# Minibinder design against a DUF306 domain-containing protein from Aureimonas frigidaquae

Target sequence, possibly one domain of the protein: MALTLGLAAPLPALAQDGDTSGAAAPVGAWLVQTIEGAPTDAGVETTLVITPGGRASGTGGCNRFNAEAMIDGEQIHFGQAMATRMACQEAAMRQEAGFFAALSNITAWRVLEDGRLELTDAVGQAVLTLTRGQSA

Starting design, 93 residues: DPYDDMTQEELDLLRDDVLEYLRDSVPESMTVSGEAEQEGDDVILTLIARDAKTGEVIFTLPLMAPWDGDYDKPLRLAKKNVKGLFLDEVARQ

The predicted pose of the binder on its target:
Amino acid sequence: MALTLGLAAPLPALAQDGDTSGAAAPVGAWLVQTIEGAPTDAGVETTLVITPGGRASGTGGCNRFNAEAMIDGEQIHFGQAMATRMACQEAAMRQEAGFFAALSNITAWRVLEDGRLELTDAVGQAVLTLTRGQSA
Amino acid sequence: DPYDDMTQEELDLLRDDVLEYLRDSVPESMTVSGEAEQEGDDVILTLIARDAKTGEVIFTLPLMAPWDGDYDKPLRLAKKNVKGLFLDEVARQ
Repeated sequence: MALTLGLAAPLPALAQDGDTSGAAAPVGAWLVQTIEGAPTDAGVETTLVITPGGRASGTGGCNRFNAEAMIDGEQIHFGQAMATRMACQEAAMRQEAGFFAALSNITAWRVLEDGRLELTDAVGQAVLTLTRGQSA
Repeated sequence: DPYDDMTQEELDLLRDDVLEYLRDSVPESMTVSGEAEQEGDDVILTLIARDAKTGEVIFTLPLMAPWDGDYDKPLRLAKKNVKGLFLDEVARQ
């Protein structure tokens, strides 16, 4: 009876694995490690979730944001972010401002030999370096 | 700042356009109002969600859109992004 299969132990639901779990770069949930070559502050987390549907979201450091993400082969471009307008400590606000400004410089992506994602500008310089976020 | 300030009429139209765009995304359990104001080169659109039955504020969500003298820029950004930011805030409640 097909009805007897419905209560076998629920194996991982796709929602529990996350929509981007196991996805190929640049799609994924990412933790930003550097912005324009400078490491992020240890106390300020910047995250970037890129979906197959062409959306980017996460936190810049203080505020949550949404933007378009346009992926075309090894190219990627971000639309201007719209974000919440909350106040945090200066380090978070500075990091966030730098992150949002950096998004407009990105034109391409690549995966480094160590498995990190690198988002680069038009001359191939790293704009962001990222690692997979946990439980994203 | 090389740009003229937005007029109050432009700010009110922006608010109204965004609220109309959001209308179908607002859960029946809440109502949403908003205000738009200019802070330098940014437009701040503040959404206020209230319990539809009691009128008590559930959350206030200030959103920032850059402005460069073009009225349509903050509106285009809001139409692309405001539903996602709003629904994320609803889910965080």

The site comprises target strand residues R55, R64 to E68 and M82 to T84, with loop residues Q80, A81 and R85. The binder's third strand pairs with the backbone of target A83 and R85, while its second helix lies across M82, N66 and R64. All structures and binding effects here come from computation, and none is measured. Mutations name binder residues, and each mutant is made from the running best and compared with it.

Mutant 1 combines L85V, E89N and R92Y. L85 rests against target F65, N66 and M82, E89 forms a salt bridge with target R64, and R92 lies alongside that arginine. The mutant is predicted to bind far more weakly and has no reliable placement on the target. Valine may be too short to fill leucine's place, though no mutation is tested alone. The starting design stays.

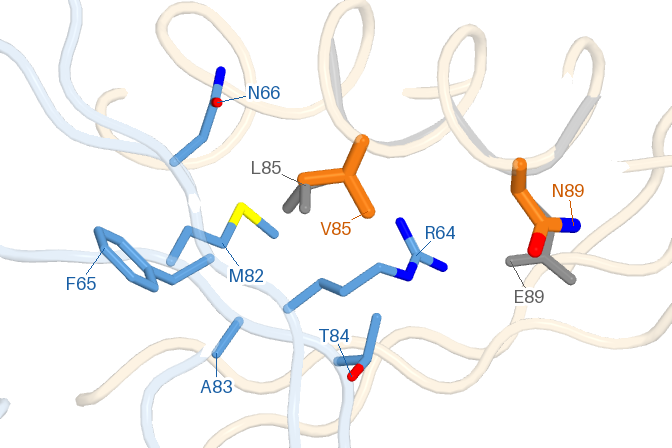
L85V and E89N on the earlier design's pose near target R64, F65, N66 and M82, with old side chains gray, new ones orange and target residues blue. Each close-up shows one of several predicted models, with close polar atoms joined by dashes; the discussion ignores those that don't recur across predictions.

Mutant 2 makes D1S in a loop, D17E in the first helix and R76K in the second, none at a position in steady contact with the target. The modelled interaction gets stronger, and this becomes the running best. The new residues also stay off the target, and binder K73 loses its hydrogen bond to target Q80, so the contacts do not explain the gain.

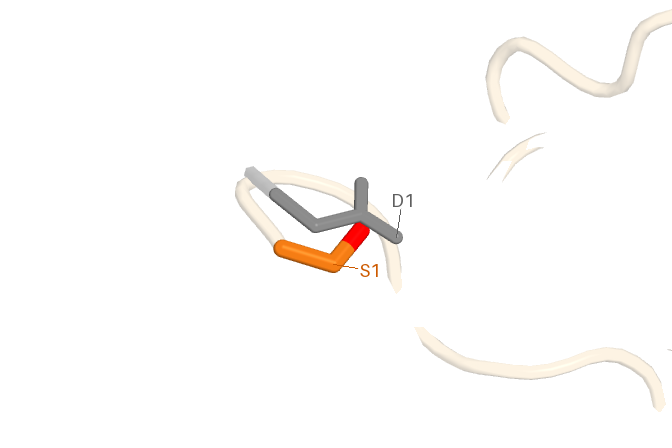
D1S, with the old binder laid onto the new pose and no target residue close enough to draw.

Mutant 3 pairs L63I, at a strand residue touching target M82 and T84, with E89A, at a salt-bridge partner of target R64. Predicted binding is about unchanged, and the mutations are not kept. I63 touches only M82 and A89 makes no steady contact, while binder L85 reaches target A83. The E89 salt bridge appears dispensable, at least in this combination.

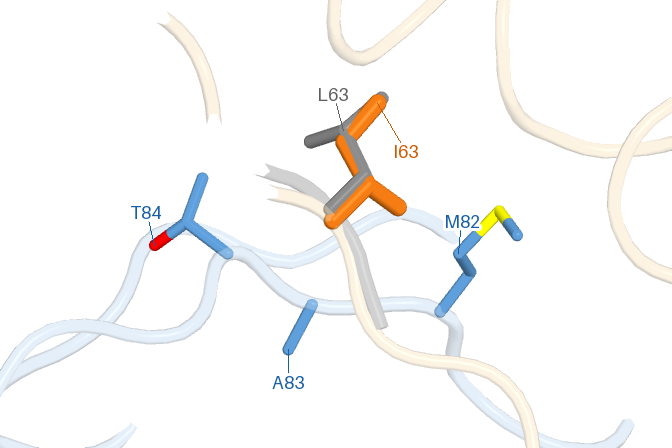
L63I beside target M82, A83 and T84.

Mutant 4 carries L61I, V82L and D88Y. L61 grazes target R64 and T84, V82 grazes target M82, and D88 forms a salt bridge with R64. The set is predicted to impair binding severely, leaving the binder's position uncertain, and is dropped. Losing the charge opposite R64 is one plausible cause, and crowding by the larger side chains another.

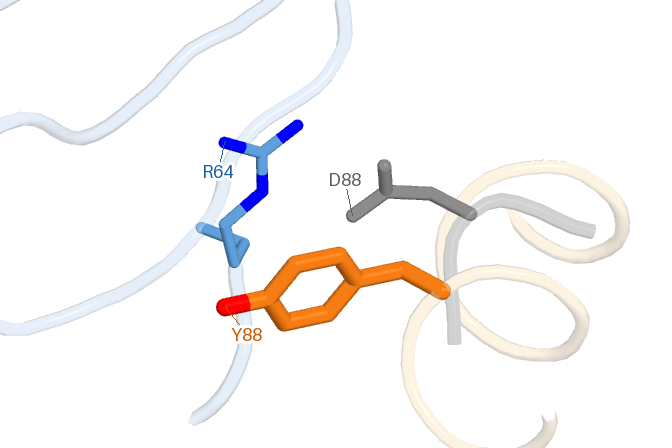
D88Y beside target R64.

Mutant 5 makes I44E, L77S and A78M. I44 lies against target R85, L77 against target Q80 and M82, and A78 against M82. This is a much poorer predicted binder, with no dependable complex, and is discarded. Serine probably removes nonpolar cover from M82, while methionine may need more room than alanine leaves.

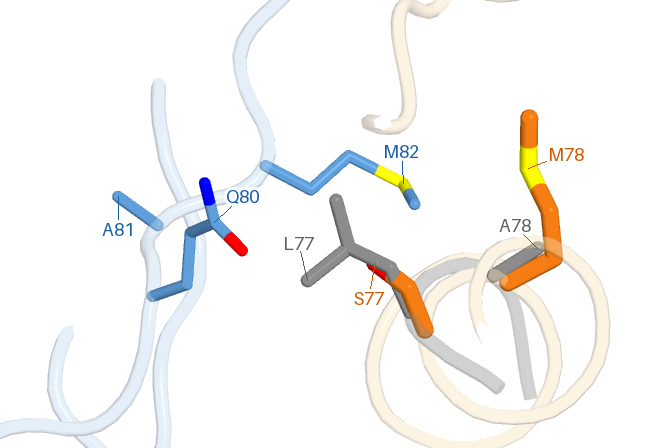
L77S and A78M near target Q80, A81 and M82.

Mutant 6 combines A65L, L77K and D88Q. A65 lightly touches target M82, L77 meets target Q80 and M82, and D88 pairs with target R64. The modelled interaction gets much weaker, no convincing arrangement emerges, and the running best stands. Added bulk and charge beside M82 could be responsible, as could neutralizing D88.

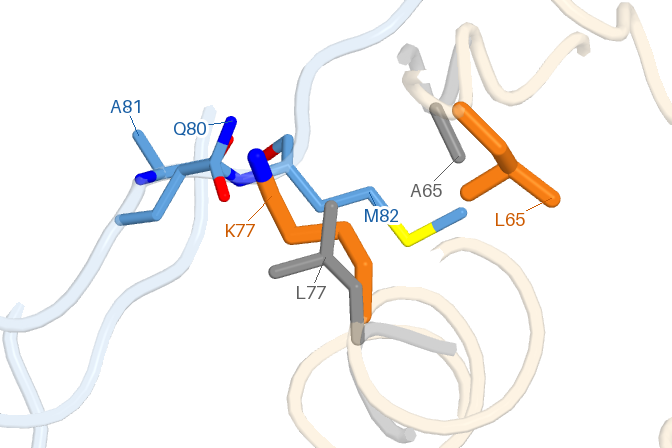
L77K and A65L on the earlier design's pose near target Q80, A81 and M82.

Mutant 7 pairs I44Y, next to target R85, with N81W. N81 hydrogen-bonds to target R55, N66 and the A67 backbone, and touches target M82. These mutations are predicted to weaken binding greatly and are rejected. Y44 still meets R85 and W81 spreads across R55, N66 to E68 and M82, but the asparagine's hydrogen bonds disappear, as does binder K80's backbone bond to R55. Broad contact seems a poor substitute for that polar network.

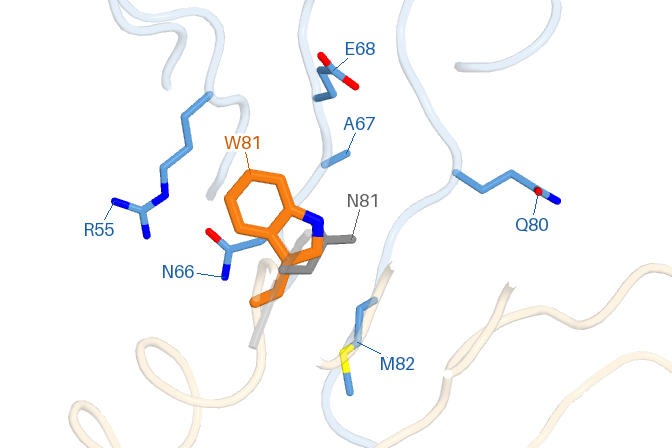
N81W among target R55, N66, A67, E68, Q80 and M82.

Mutant 8 makes P62E and R92Y. P62 shares a backbone hydrogen bond with target R85 and nestles against it, while R92 touches the like-charged target R64. The mutant is predicted to bind much more weakly and is set aside. E62 keeps the backbone bond and adds a salt bridge to R85, while Y92 leaves the target. The new charge pair evidently does not offset the losses, perhaps of proline's close fit or of R92's contact.

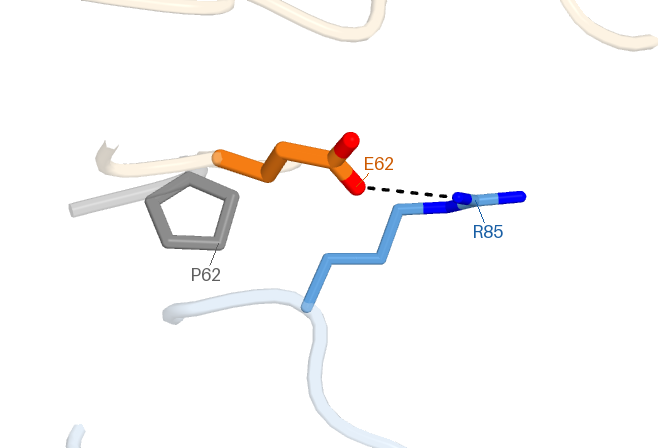
P62E beside target R85.

Mutant 9 carries L61Y, N81R and E89Y, replacing a light contact with target R64 and T84, the hydrogen bonds around target N66, and a salt bridge to R64. It is a far poorer predicted binder, cannot be placed with confidence, and goes no further. Arginine can donate hydrogen bonds, but is probably too long for the asparagine's position.

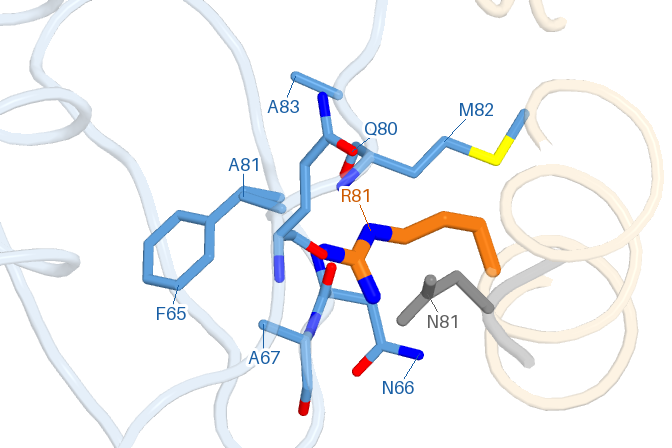
N81R on the earlier design's pose near target F65 to A67 and Q80 to A83.

Mutant 10 pairs P62K, at the proline against target R85, with K73Q, at a lysine that only brushes target Q80. The pair is predicted to impair binding and is not kept. Q73 hydrogen-bonds to Q80, and K62 retains the backbone bond to R85 but loses the snug contact. As in mutant 8, proline's shape may matter more than an added polar interaction.

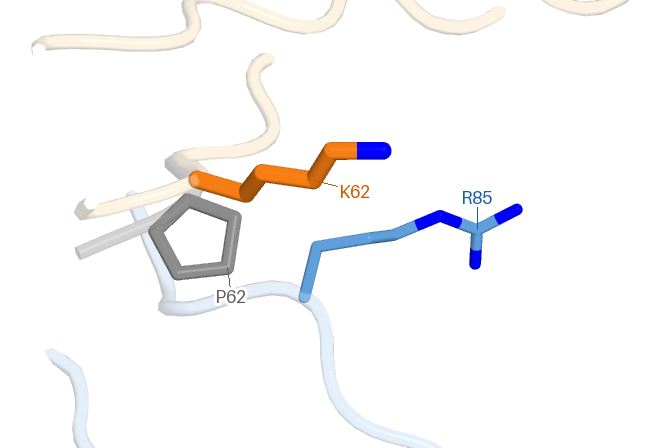
P62K beside target R85.

Mutant 11 makes P62L, again opposite target R85, and L77M, opposite target Q80 and M82. The modelled interaction gets far weaker, so the running best holds. The binder shifts: L62 still touches R85 but bonds to the A83 backbone, and binder T60 takes over the pairing with R85. Binder E39 and I44 lose R85, and M77 loses M82. Proline may help hold the strands in register, although every replacement comes with another mutation.

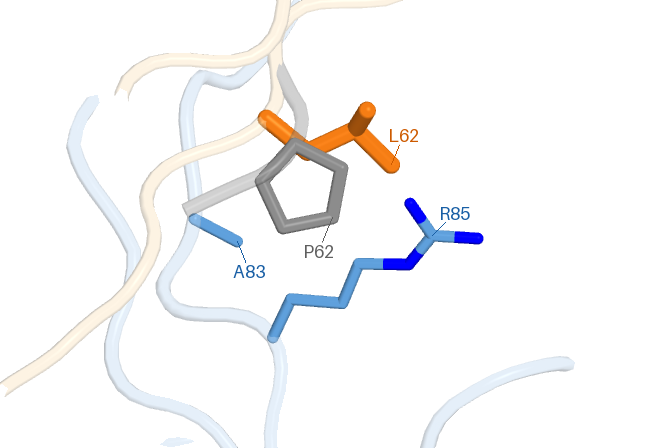
P62L near target A83 and R85, with the old binder laid onto the new pose.

Mutant 12 combines N81Y, in the polar network around target N66, with E89D, opposite target R64. It is predicted to bind far more weakly, yields no trustworthy pose, and is dropped. Since mutant 3 tolerates losing E89's charge altogether, the bulky ring at position 81 is the likelier cause.

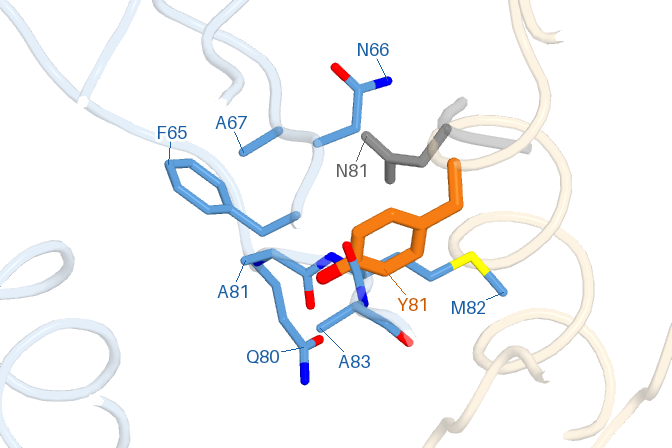
N81Y on the earlier design's pose near target F65 to A67 and Q80 to A83.

Mutant 13 makes M64T and K80E. M64 pairs through its backbone with target A83, while K80 has a salt bridge to target E68 and a backbone bond to target R55. The mutations are predicted to weaken binding and are not adopted. Both backbone bonds survive, and target R85 gains a hydrogen bond from T64 and a salt bridge from binder D42. However, E80 now faces E68, and that repulsion plausibly outweighs the gains.

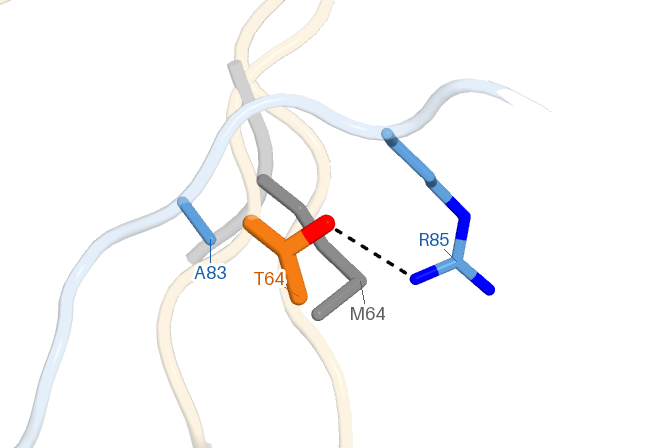
M64T beside target A83 and R85.

Mutant 14 carries D68S in a loop and P74Q in the second helix, where neither original residue steadily touches the target. It is predicted to bind more tightly and becomes the running best. The new side chains make no steady contact either, but binder A65 replaces A78 against target M82, and binder L85 reaches target R64. Removing a helix proline may let the binder settle differently, though the two mutations are not separated.

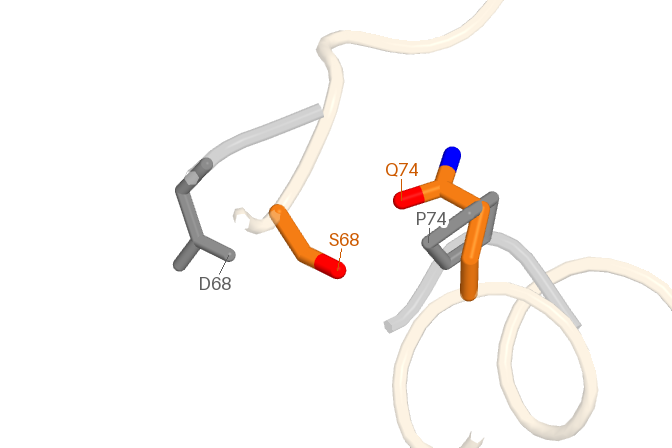
D68S and P74Q, with the old binder laid onto the new pose and no target residue close enough to draw.

Mutant 15 combines E39W, M64I and V82I. E39 forms a salt bridge with target R85, M64 pairs with target A83 and touches R85, and V82 touches target M82. The set is predicted to impair binding heavily, with no well-defined complex, and is discarded. Trading R85's acidic partner for a large ring may contribute, as may crowding at M82.

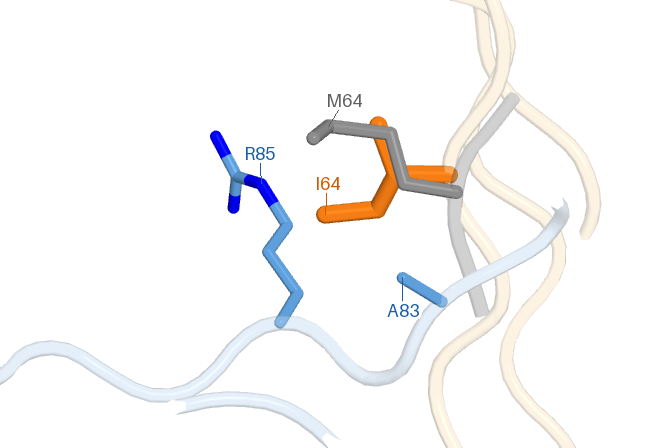
M64I on the earlier design's pose near target A83 and R85.

Mutant 16 makes L63W, N81K and R92Q, at residues touching target M82 and T84, the region around target N66, and target R64, respectively. This is a much poorer predicted binder without a credible pose, and it is not kept. Tryptophan may overfill the space beside M82, and lysine probably cannot reproduce asparagine's hydrogen bonds.

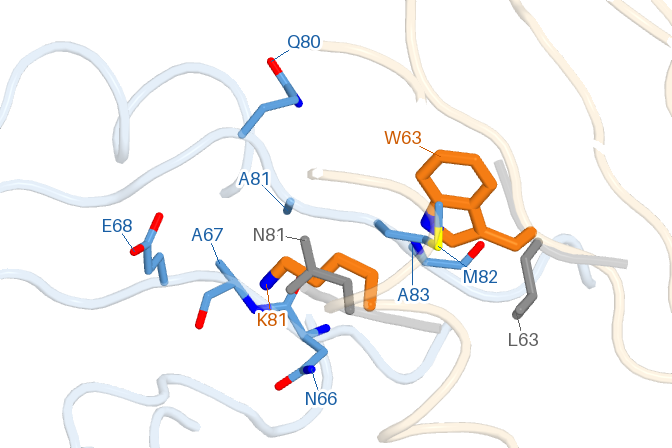
N81K and L63W on the earlier design's pose near target N66 to E68 and Q80 to A83.

The best design overall is mutant 14, carrying D1S, D17E, D68S, P74Q and R76K. It is predicted to bind far more tightly than the start, with a confidently modelled interface.

Final sequence: SPYDDMTQEELDLLRDEVLEYLRDSVPESMTVSGEAEQEGDDVILTLIARDAKTGEVIFTLPLMAPWSGDYDKQLKLAKKNVKGLFLDEVARQ

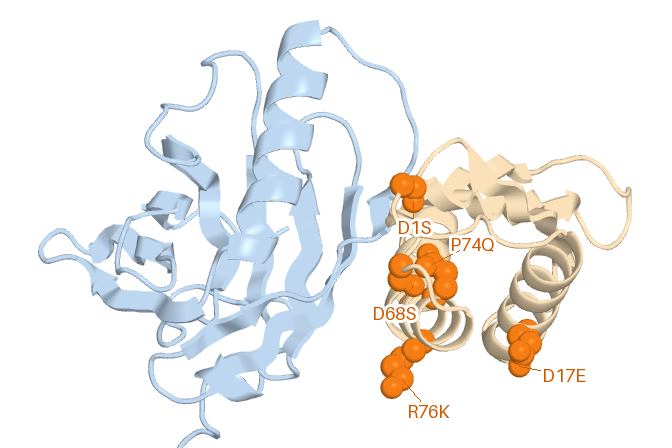
The final complex, with the target pale blue, the binder pale orange and side chains that differ from the start as orange spheres.

The predictions favor keeping the contact residues, since both gains come from mutations off the contact surface. Because mutations come in groups, individual preferences remain inferences. On the binder's strands, the favored arrangement has P62 and M64 pairing with target R85 and A83, and acidic E39 and nonpolar I44 flanking R85. Target M82 appears to want modest nonpolar neighbors such as binder L63, A65, V82 and L85, with L77 nearby against target Q80. On the helix, the predictions favor a compact hydrogen-bonding N81 facing target R55, N66 and A67, a positive K80 facing target E68, and an acidic D88 facing target R64, while E89 looks more forgiving. They argue against long or aromatic residues at binder position 81, replacing P62, placing an acid opposite E68, and crowding M82.